# Minibinder variants against the sulfur relay protein DsrF

The target was DsrF from Piscirickettsia.

Target sequence: MTSLAIILQSAPYGNHSAQSGLNAALAASAIIEDLGLFFIADGILQLKSHQDTNTLQCKNQLAVYQLLELYDIKNVYLDQHSLQQYGLSTRELDYDYPYLSRTEIYQKIHSYSHILSF

Starting binder sequence: MTKEQIAKNYKALAKAVEENADDMDPQDVEAMRTLLDILEEKQTESSLKAAARFLRGLVGLRNEQVAAGKKSGKPIEPFTLDN

Folding the sequences together gives this model.
């Protein structure tokens, strides 16, 4: 059975890698049932509840997690080490996604038959 | 779309990826190749449309960089499916 792990390790700023990774996940979600998303390193920043609705700079765009729910992407994993590096907590991200250790992340990623990194 | 049309479009899509590979970010080319390998096994219109949509998105993001003066070269023509 084909399975795909998408590693999202790019910050949401600077280049298009974060957007490309999300586009790949959304495209795959319609076709591949066993799809896992792994937010690690700078990629964890994509999940910040950033677009503060109280500022004029905010856009009316869905937050990343809202897109993941809209497309029914269930297997989403967060790197605990990266969260600690950025001083982020469950409260700041406000998500139910599992937080995995580096060992757990490595083991789970390698259980997939195909791996993409962005 | 018929089975023959799906197979023909997958070949055209793969050709478009390789013809434009030198003008795209190597990371994006690798992702497109991998996604093609996975989706092409399905041989369905829906998988073909998903693959084509992803390529159009990659080309679009790259072309935005060219238009902004952040990347040299000319815009790559978006891929279209042939019915």
């Amino acid at each position: 059975m084909t399975s795909l792990a998408i590693i999202l390790q790019s910050a949401p700023y600077g280049n298009h890698s974060a957007q490309s990774g999300l586009n790949a996940a959304l495209a795959a979600s319609a076709i591949i049932e066993d799809l896992g998303l792994f937010f690690i390193a700078d990629g964890i920043l994509q999940l910040k509840s950033h677009q503060d609705t109280n500022t004029l700079q905010c856009k009316n765009q869905l937050a990343v997690y809202q897109l993941l729910e809209l497309y029914d992407i269930k297997n989403v994993y967060l790197d605990q080490h990266s969260l600690q590096q950025y001083g982020l907590s469950t409260r700041e991200l406000d998500y139910d996604y599992p937080y995995l250790s580096r060992t757990e992340i490595y083991q789970k990623i390698h259980s997939y038959s195909h791996i993409l990194s962005f | 779309m018929t089975k023959e049309q799906i197979a023909k479009n997958y070949k055209a899509l793969a050709k478009a990826v390789e013809e434009n590979a030198d003008d795209m970010d190597p990371q994006d080319v690798e992702a497109m190749r991998t996604l093609l390998d996975i989706l092409e096994e399905k041989q369905t219109e829906s998988s073909l449309k998903a693959a084509a949509r992803f390529l159009r998105g990659l080309v679009g993001l790259r072309n935005e960089q060219v238009a902004a003066g952040k990347k040299s070269g000319k815009p790559i023509e978006p891929f279209t499916l042939d019915n």

All structures and outcomes described here were predicted by a model, and none was measured experimentally.

## S46K and G57I

The first variant carried the binder mutations S46K and G57I, and its predicted effect was neutral. Lys46 packed against target Ile31, which serine had only grazed, and Ile57 reached target Asn23 and Asn54. Binder Phe54, however, lost target Phe118, perhaps offsetting these gains. The starting design remained the incumbent, the best so far.

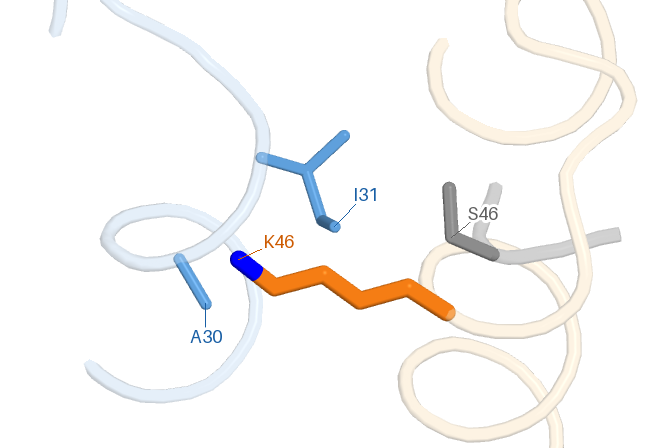
S46K beside target Ala30 and Ile31, with the old side chain gray, the new one orange and target residues blue. Throughout, dashed lines are the polar contacts of just the one model drawn; some don't hold up in repeat predictions, and the text doesn't count them.

## A31Y and L61N

Together, A31Y and L61N were predicted to destabilize the complex severely. In the incumbent, Ala31 of helix 2 rested on target Phe118, and Leu61 of helix 3 on target His16 and Gln19. The variant could not be placed reliably, so crowding by tyrosine and lost leucine packing were only possible explanations.

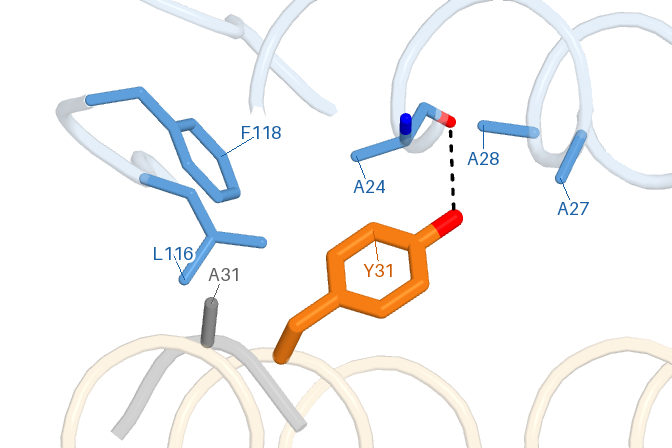
A31Y among target Ala24, Ala27, Ala28, Leu116 and Phe118.

## A31F and E41D

With A31F and E41D, the design was far less likely to bind, by the model. Phe31 met target Ala24, Ala28 and Leu116 instead of Phe118, and Asp41 lost glutamate's faint contact with target Thr2. The binder shifted, and its Lys42 and Ser47 left target Ile31, suggesting that the ring could fit only by displacing the helices.

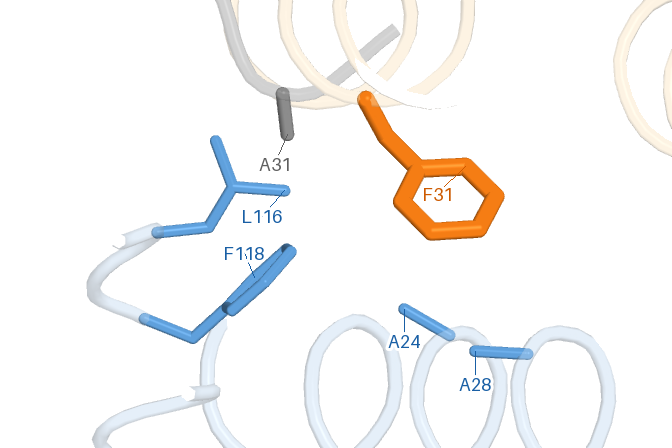
A31F with target Ala24, Ala28, Leu116 and Phe118.

## A31I and L61M

The predicted effect of A31I with L61M was strongly negative. No dependable arrangement emerged to replace the original contacts with target Phe118, His16 and Gln19. Both new side chains were nonpolar, so hydrophobicity alone was apparently insufficient.

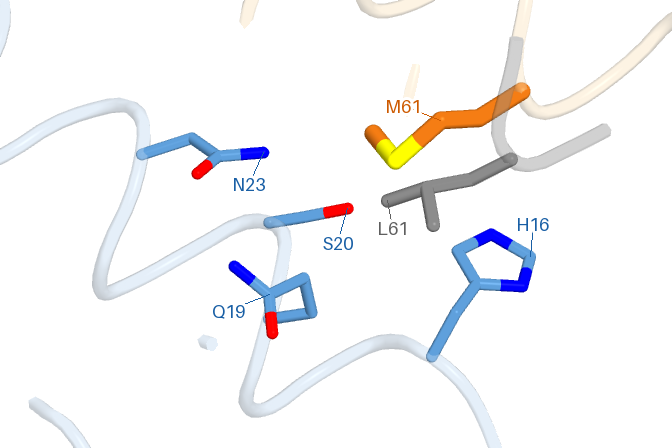
L61M near target His16, Gln19, Ser20 and Asn23.

## I38L and L58P

Combining I38L and L58P made binding much less likely, by the model. Binder Ile38 had nestled among target Thr2, Leu4, Ile32 and His114, while binder Leu58 skimmed target Ser20. The new contacts were uncertain, but proline, which lacks a backbone hydrogen bond donor, plausibly disrupted helix 3.

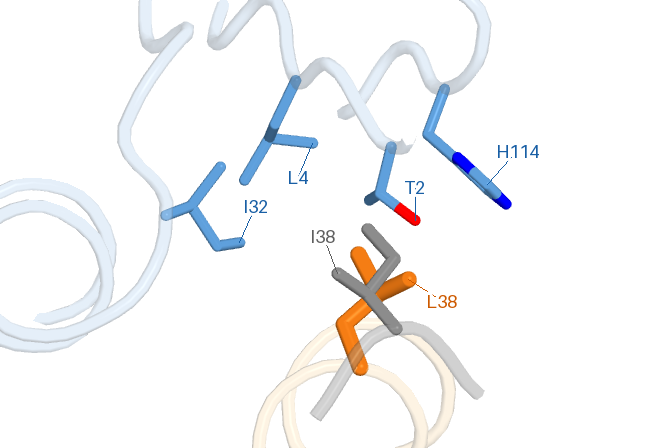
I38L among target Thr2, Leu4, Ile32 and His114.

## K42I and F54W

K42I and F54W were predicted to destabilize the complex greatly. In a binder loop, Ile42 kept little of lysine's packing against target Ile31. Trp54 retained target Asn23 and Ala24 but exchanged Phe118 for Ala27. The larger ring may have fitted poorly, although these modest changes did not explain so large a loss.

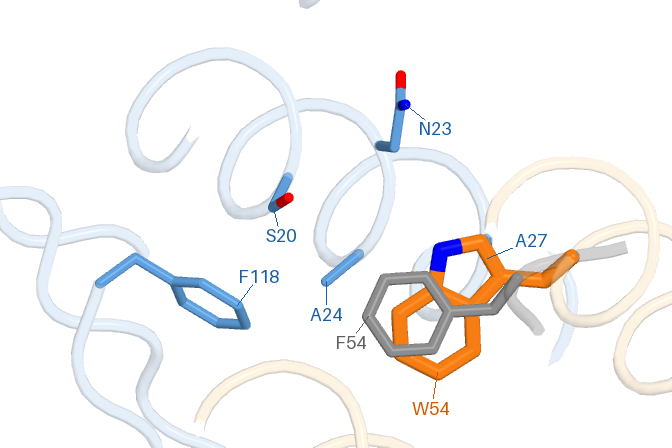
F54W with target Asn23, Ala24, Ala27 and Phe118.

## Q27N and Q65D

For Q27N with Q65D, the predicted effect was positive, and this variant became the incumbent. Asn27 preserved glutamine's hydrogen bond to the backbone of target Ser117, and Asp65, like its predecessor, only brushed target His16. Binder Asp28 gained a hydrogen bond to target Ser20, which may have helped, but neither mutation could be credited alone.

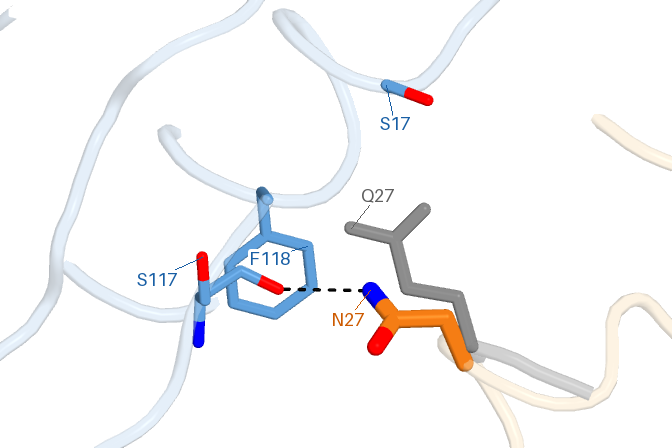
Q27N beside target Ser17, Ser117 and Phe118.

## N27Q and S47G

The reversion N27Q, paired with S47G, was predicted to stabilize the complex. Gln27 traded the bond to target Ser117 for one to Ser17 and packed against target Phe118. Gly47 touched target Ile31 more lightly than serine had, while binder Glu30 gained target Leu116, and binder Leu35 gained target Ala28 and Ile31. Removing a side chain may have let helix 2 settle differently. The new incumbent carried S47G and Q65D forward.

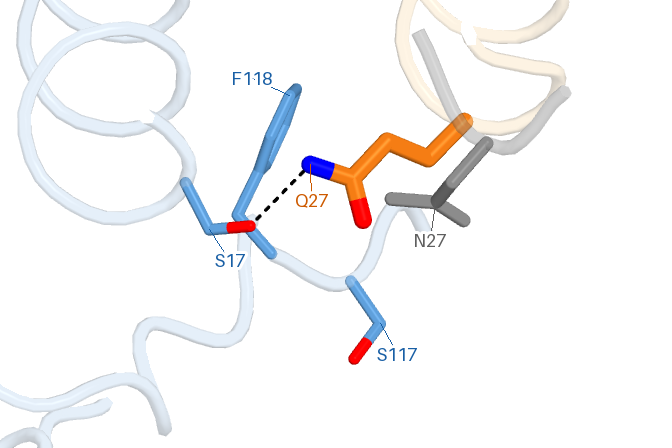
N27Q beside target Ser17, Ser117 and Phe118.

## A50Y and L61S

A50Y and L61S had a negative predicted effect. Tyr50 extended alanine's contact with target Ala27 to Ala30 and Tyr71. Ser61 still touched target His16 but lost leucine's backbone hydrogen bond to it and the packing against target Gln19. Those losses may have outweighed the added surface.

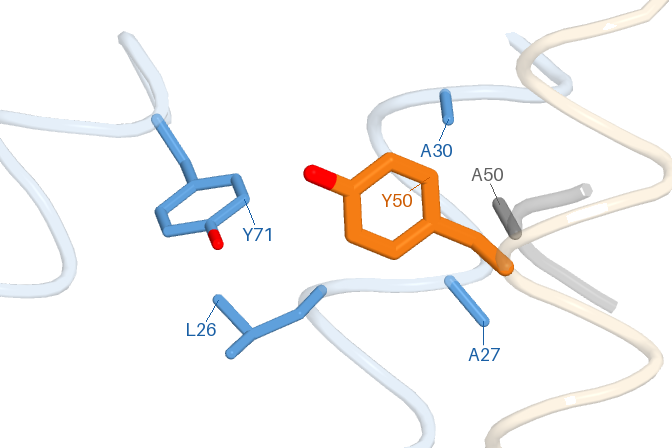
A50Y near target Leu26, Ala27, Ala30 and Tyr71.

## G47W and A50I

By the model, the variant with G47W and A50I was far less likely to bind. Trp47 pressed on target Ala30 and Ile31, which glycine had scarcely reached, and Ile50 added target Ala30 to Ala27. Binder Leu35 and Ile38 both lost target Ile31, as though bulk on helix 3 had pried helix 2 away.

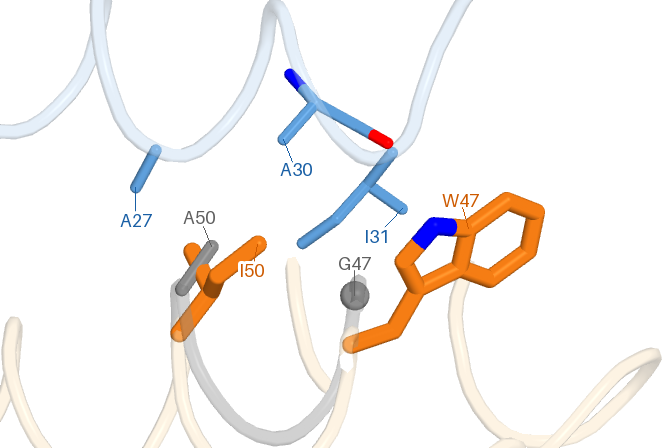
G47W and A50I against target Ala27, Ala30 and Ile31.

## A31E and I38L

A31E with I38L was predicted to destabilize the complex sharply. Glu31 kept target Phe118 but lost Leu116, while Leu38 gave up target Thr2 and Ile31 and gained His114. Binder Gln27 and Glu30 also lost contacts. Placing a larger, charged side chain against a nonpolar surface was a plausible cost.

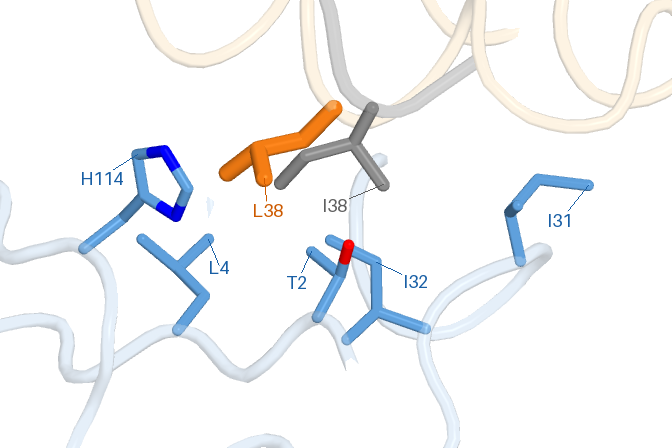
I38L with target Thr2, Leu4, Ile31, Ile32 and His114.

## I38M and A51M

I38M and A51M left the design about as likely to bind, by the model, and were not retained. Flexible Met38 occupied much the same site as isoleucine, exchanging target Ile31 for His114. Met51 packed more fully than alanine against target Ile31, but binder Leu35 lost that contact, suggesting an even trade.

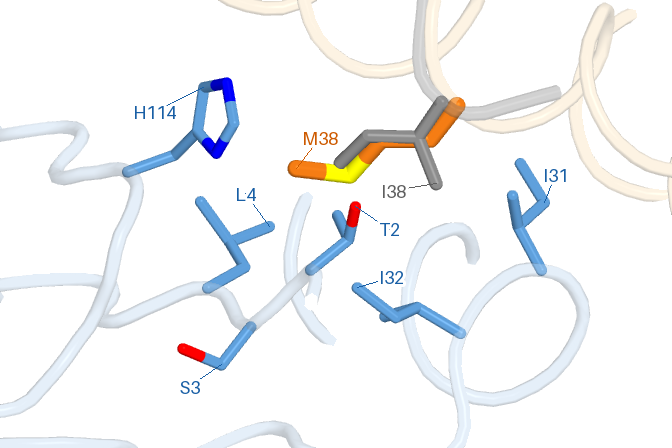
I38M among target Thr2, Leu4, Ile31, Ile32 and His114.

## I38L and S46K

Pairing I38L with S46K had essentially no predicted effect, and the incumbent stood. Leu38 swapped target Ile31 for His114, and Lys46 firmed up serine's slight contact with target Ala30. Because leucine was tolerated here, the earlier losses with I38L more probably arose from its partners, L58P and A31E.

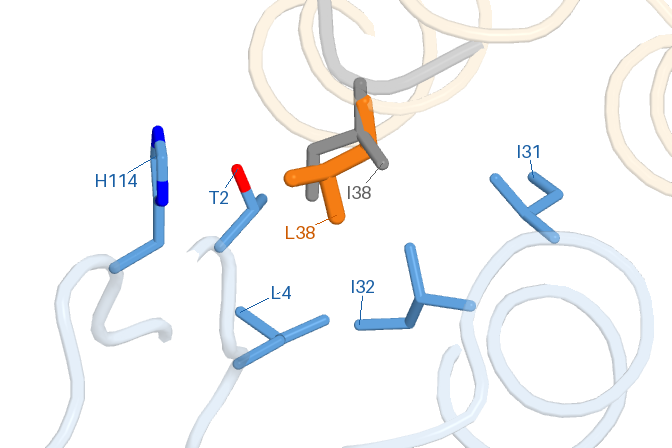
I38L beside target Thr2, Leu4, Ile31, Ile32 and His114.

## A31G and L35V

The variant bearing A31G and L35V was less likely to bind, by the model. Gly31 hardly reached target Leu116 and Phe118, where alanine had packed. Val35 replaced leucine's packing on target Ala28 and Ile31 with glancing contacts. The smaller residues probably left gaps, and both also favor helices less.

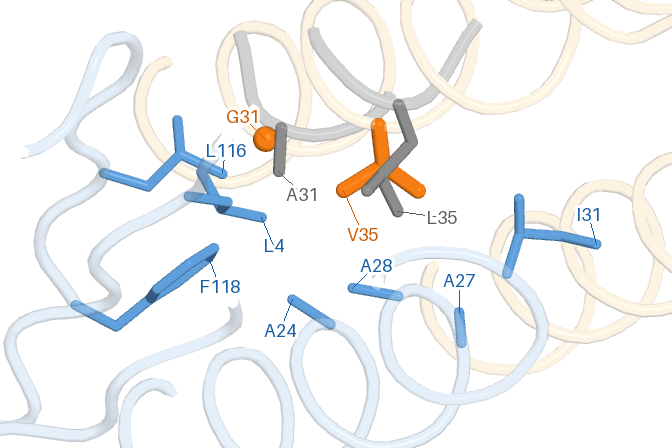
A31G and L35V with target Ala28, Ile31, Leu116 and Phe118.

## A50L and L61K

The predicted effect of A50L and L61K was heavily negative. Binder Ala50 had rested on target Ala27, and binder Leu61 on target His16 and Gln19, but the variant had no reliable placement. Added bulk at the first site or charge at the second could have been responsible.

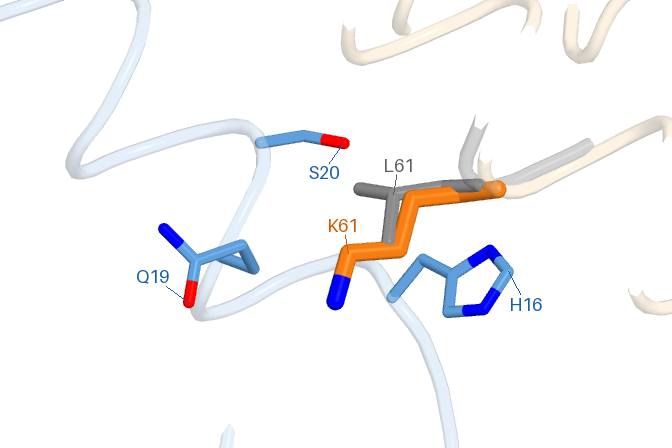
L61K near target His16, Gln19 and Ser20.

## Q27L and A31Y

Q27L and A31Y were predicted to destabilize the complex badly. The model could not settle on a bound structure. Leucine's side chain could not reproduce glutamine's hydrogen bond to target Ser17, and tyrosine presumably overfilled alanine's space against target Leu116 and Phe118.

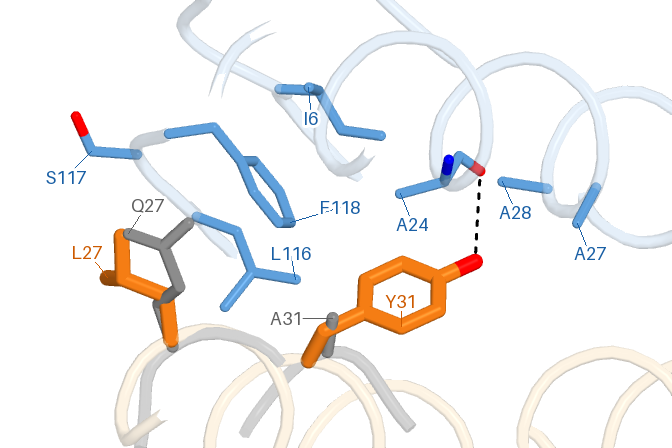
Q27L and A31Y with target Ala24, Ala28, Leu116, Ser117 and Phe118.

## L35F and G47A

With L35F and G47A, predicted stability was little changed, and neither was kept. Phe35 added target Ala24 and Ala27 to leucine's contacts, and Ala47 sat more firmly than glycine on target Ile31. This extra bulk was apparently accommodated without benefit.

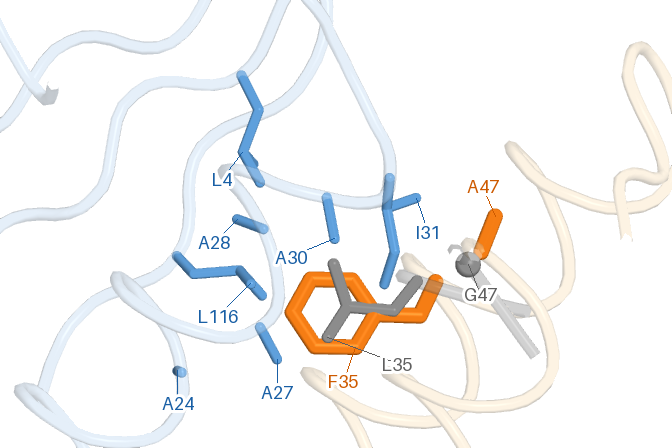
L35F and G47A against target Ala24, Ala27, Ala28, Ala30 and Ile31.

## The final design

The best design differed from the start only by S47G and Q65D, yet it was far more likely to bind, by the model, and its interface was predicted with confidence.

Final binder sequence: MTKEQIAKNYKALAKAVEENADDMDPQDVEAMRTLLDILEEKQTESGLKAAARFLRGLVGLRNEDVAAGKKSGKPIEPFTLDN

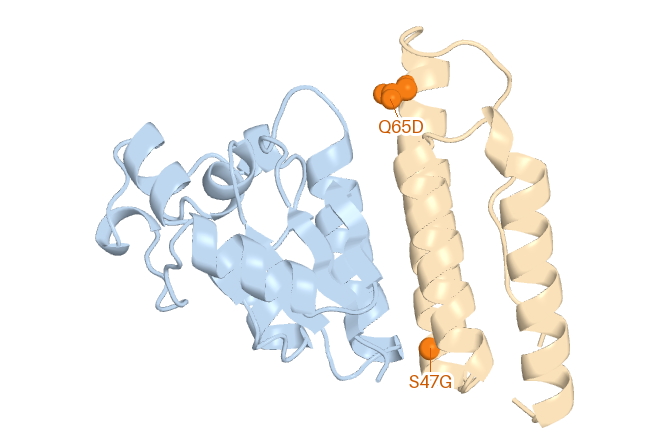
The final complex, with the target pale blue, the binder pale orange and the changes at binder positions 47 and 65 as orange spheres.

## What DsrF wants from a binder

The predictions favored a closely fitted nonpolar core. On binder helix 2, Ala31 lay against target Leu116 and Phe118, flanked by binder Glu30 and Thr34. Binder Leu35 covered target Ala28 and Ile31, and binder Ile38 met target Thr2, Leu4, Ile31 and Ile32. Phenylalanine was tolerated at binder position 35, and leucine or methionine at 38. Along helix 3, small Gly47 and Ala50 faced target Ala27, Ala30 and Ile31, while the binder's hydrophobic Phe54, Leu58 and Leu61 followed the target helix from Ala27 back to His16.

Polar side chains completed the favored interface, with hydrogen bonds from binder Gln27 to target Ser17 and from binder Asp65 to target His16.

The predictions disfavored every variant that replaced binder Ala31 or Leu61, enlarged Ala50, or introduced tryptophan at 47 or 54 or proline at 58. Because mutations came in pairs, these cautions remained inferences, best supported for keeping alanine at binder position 31.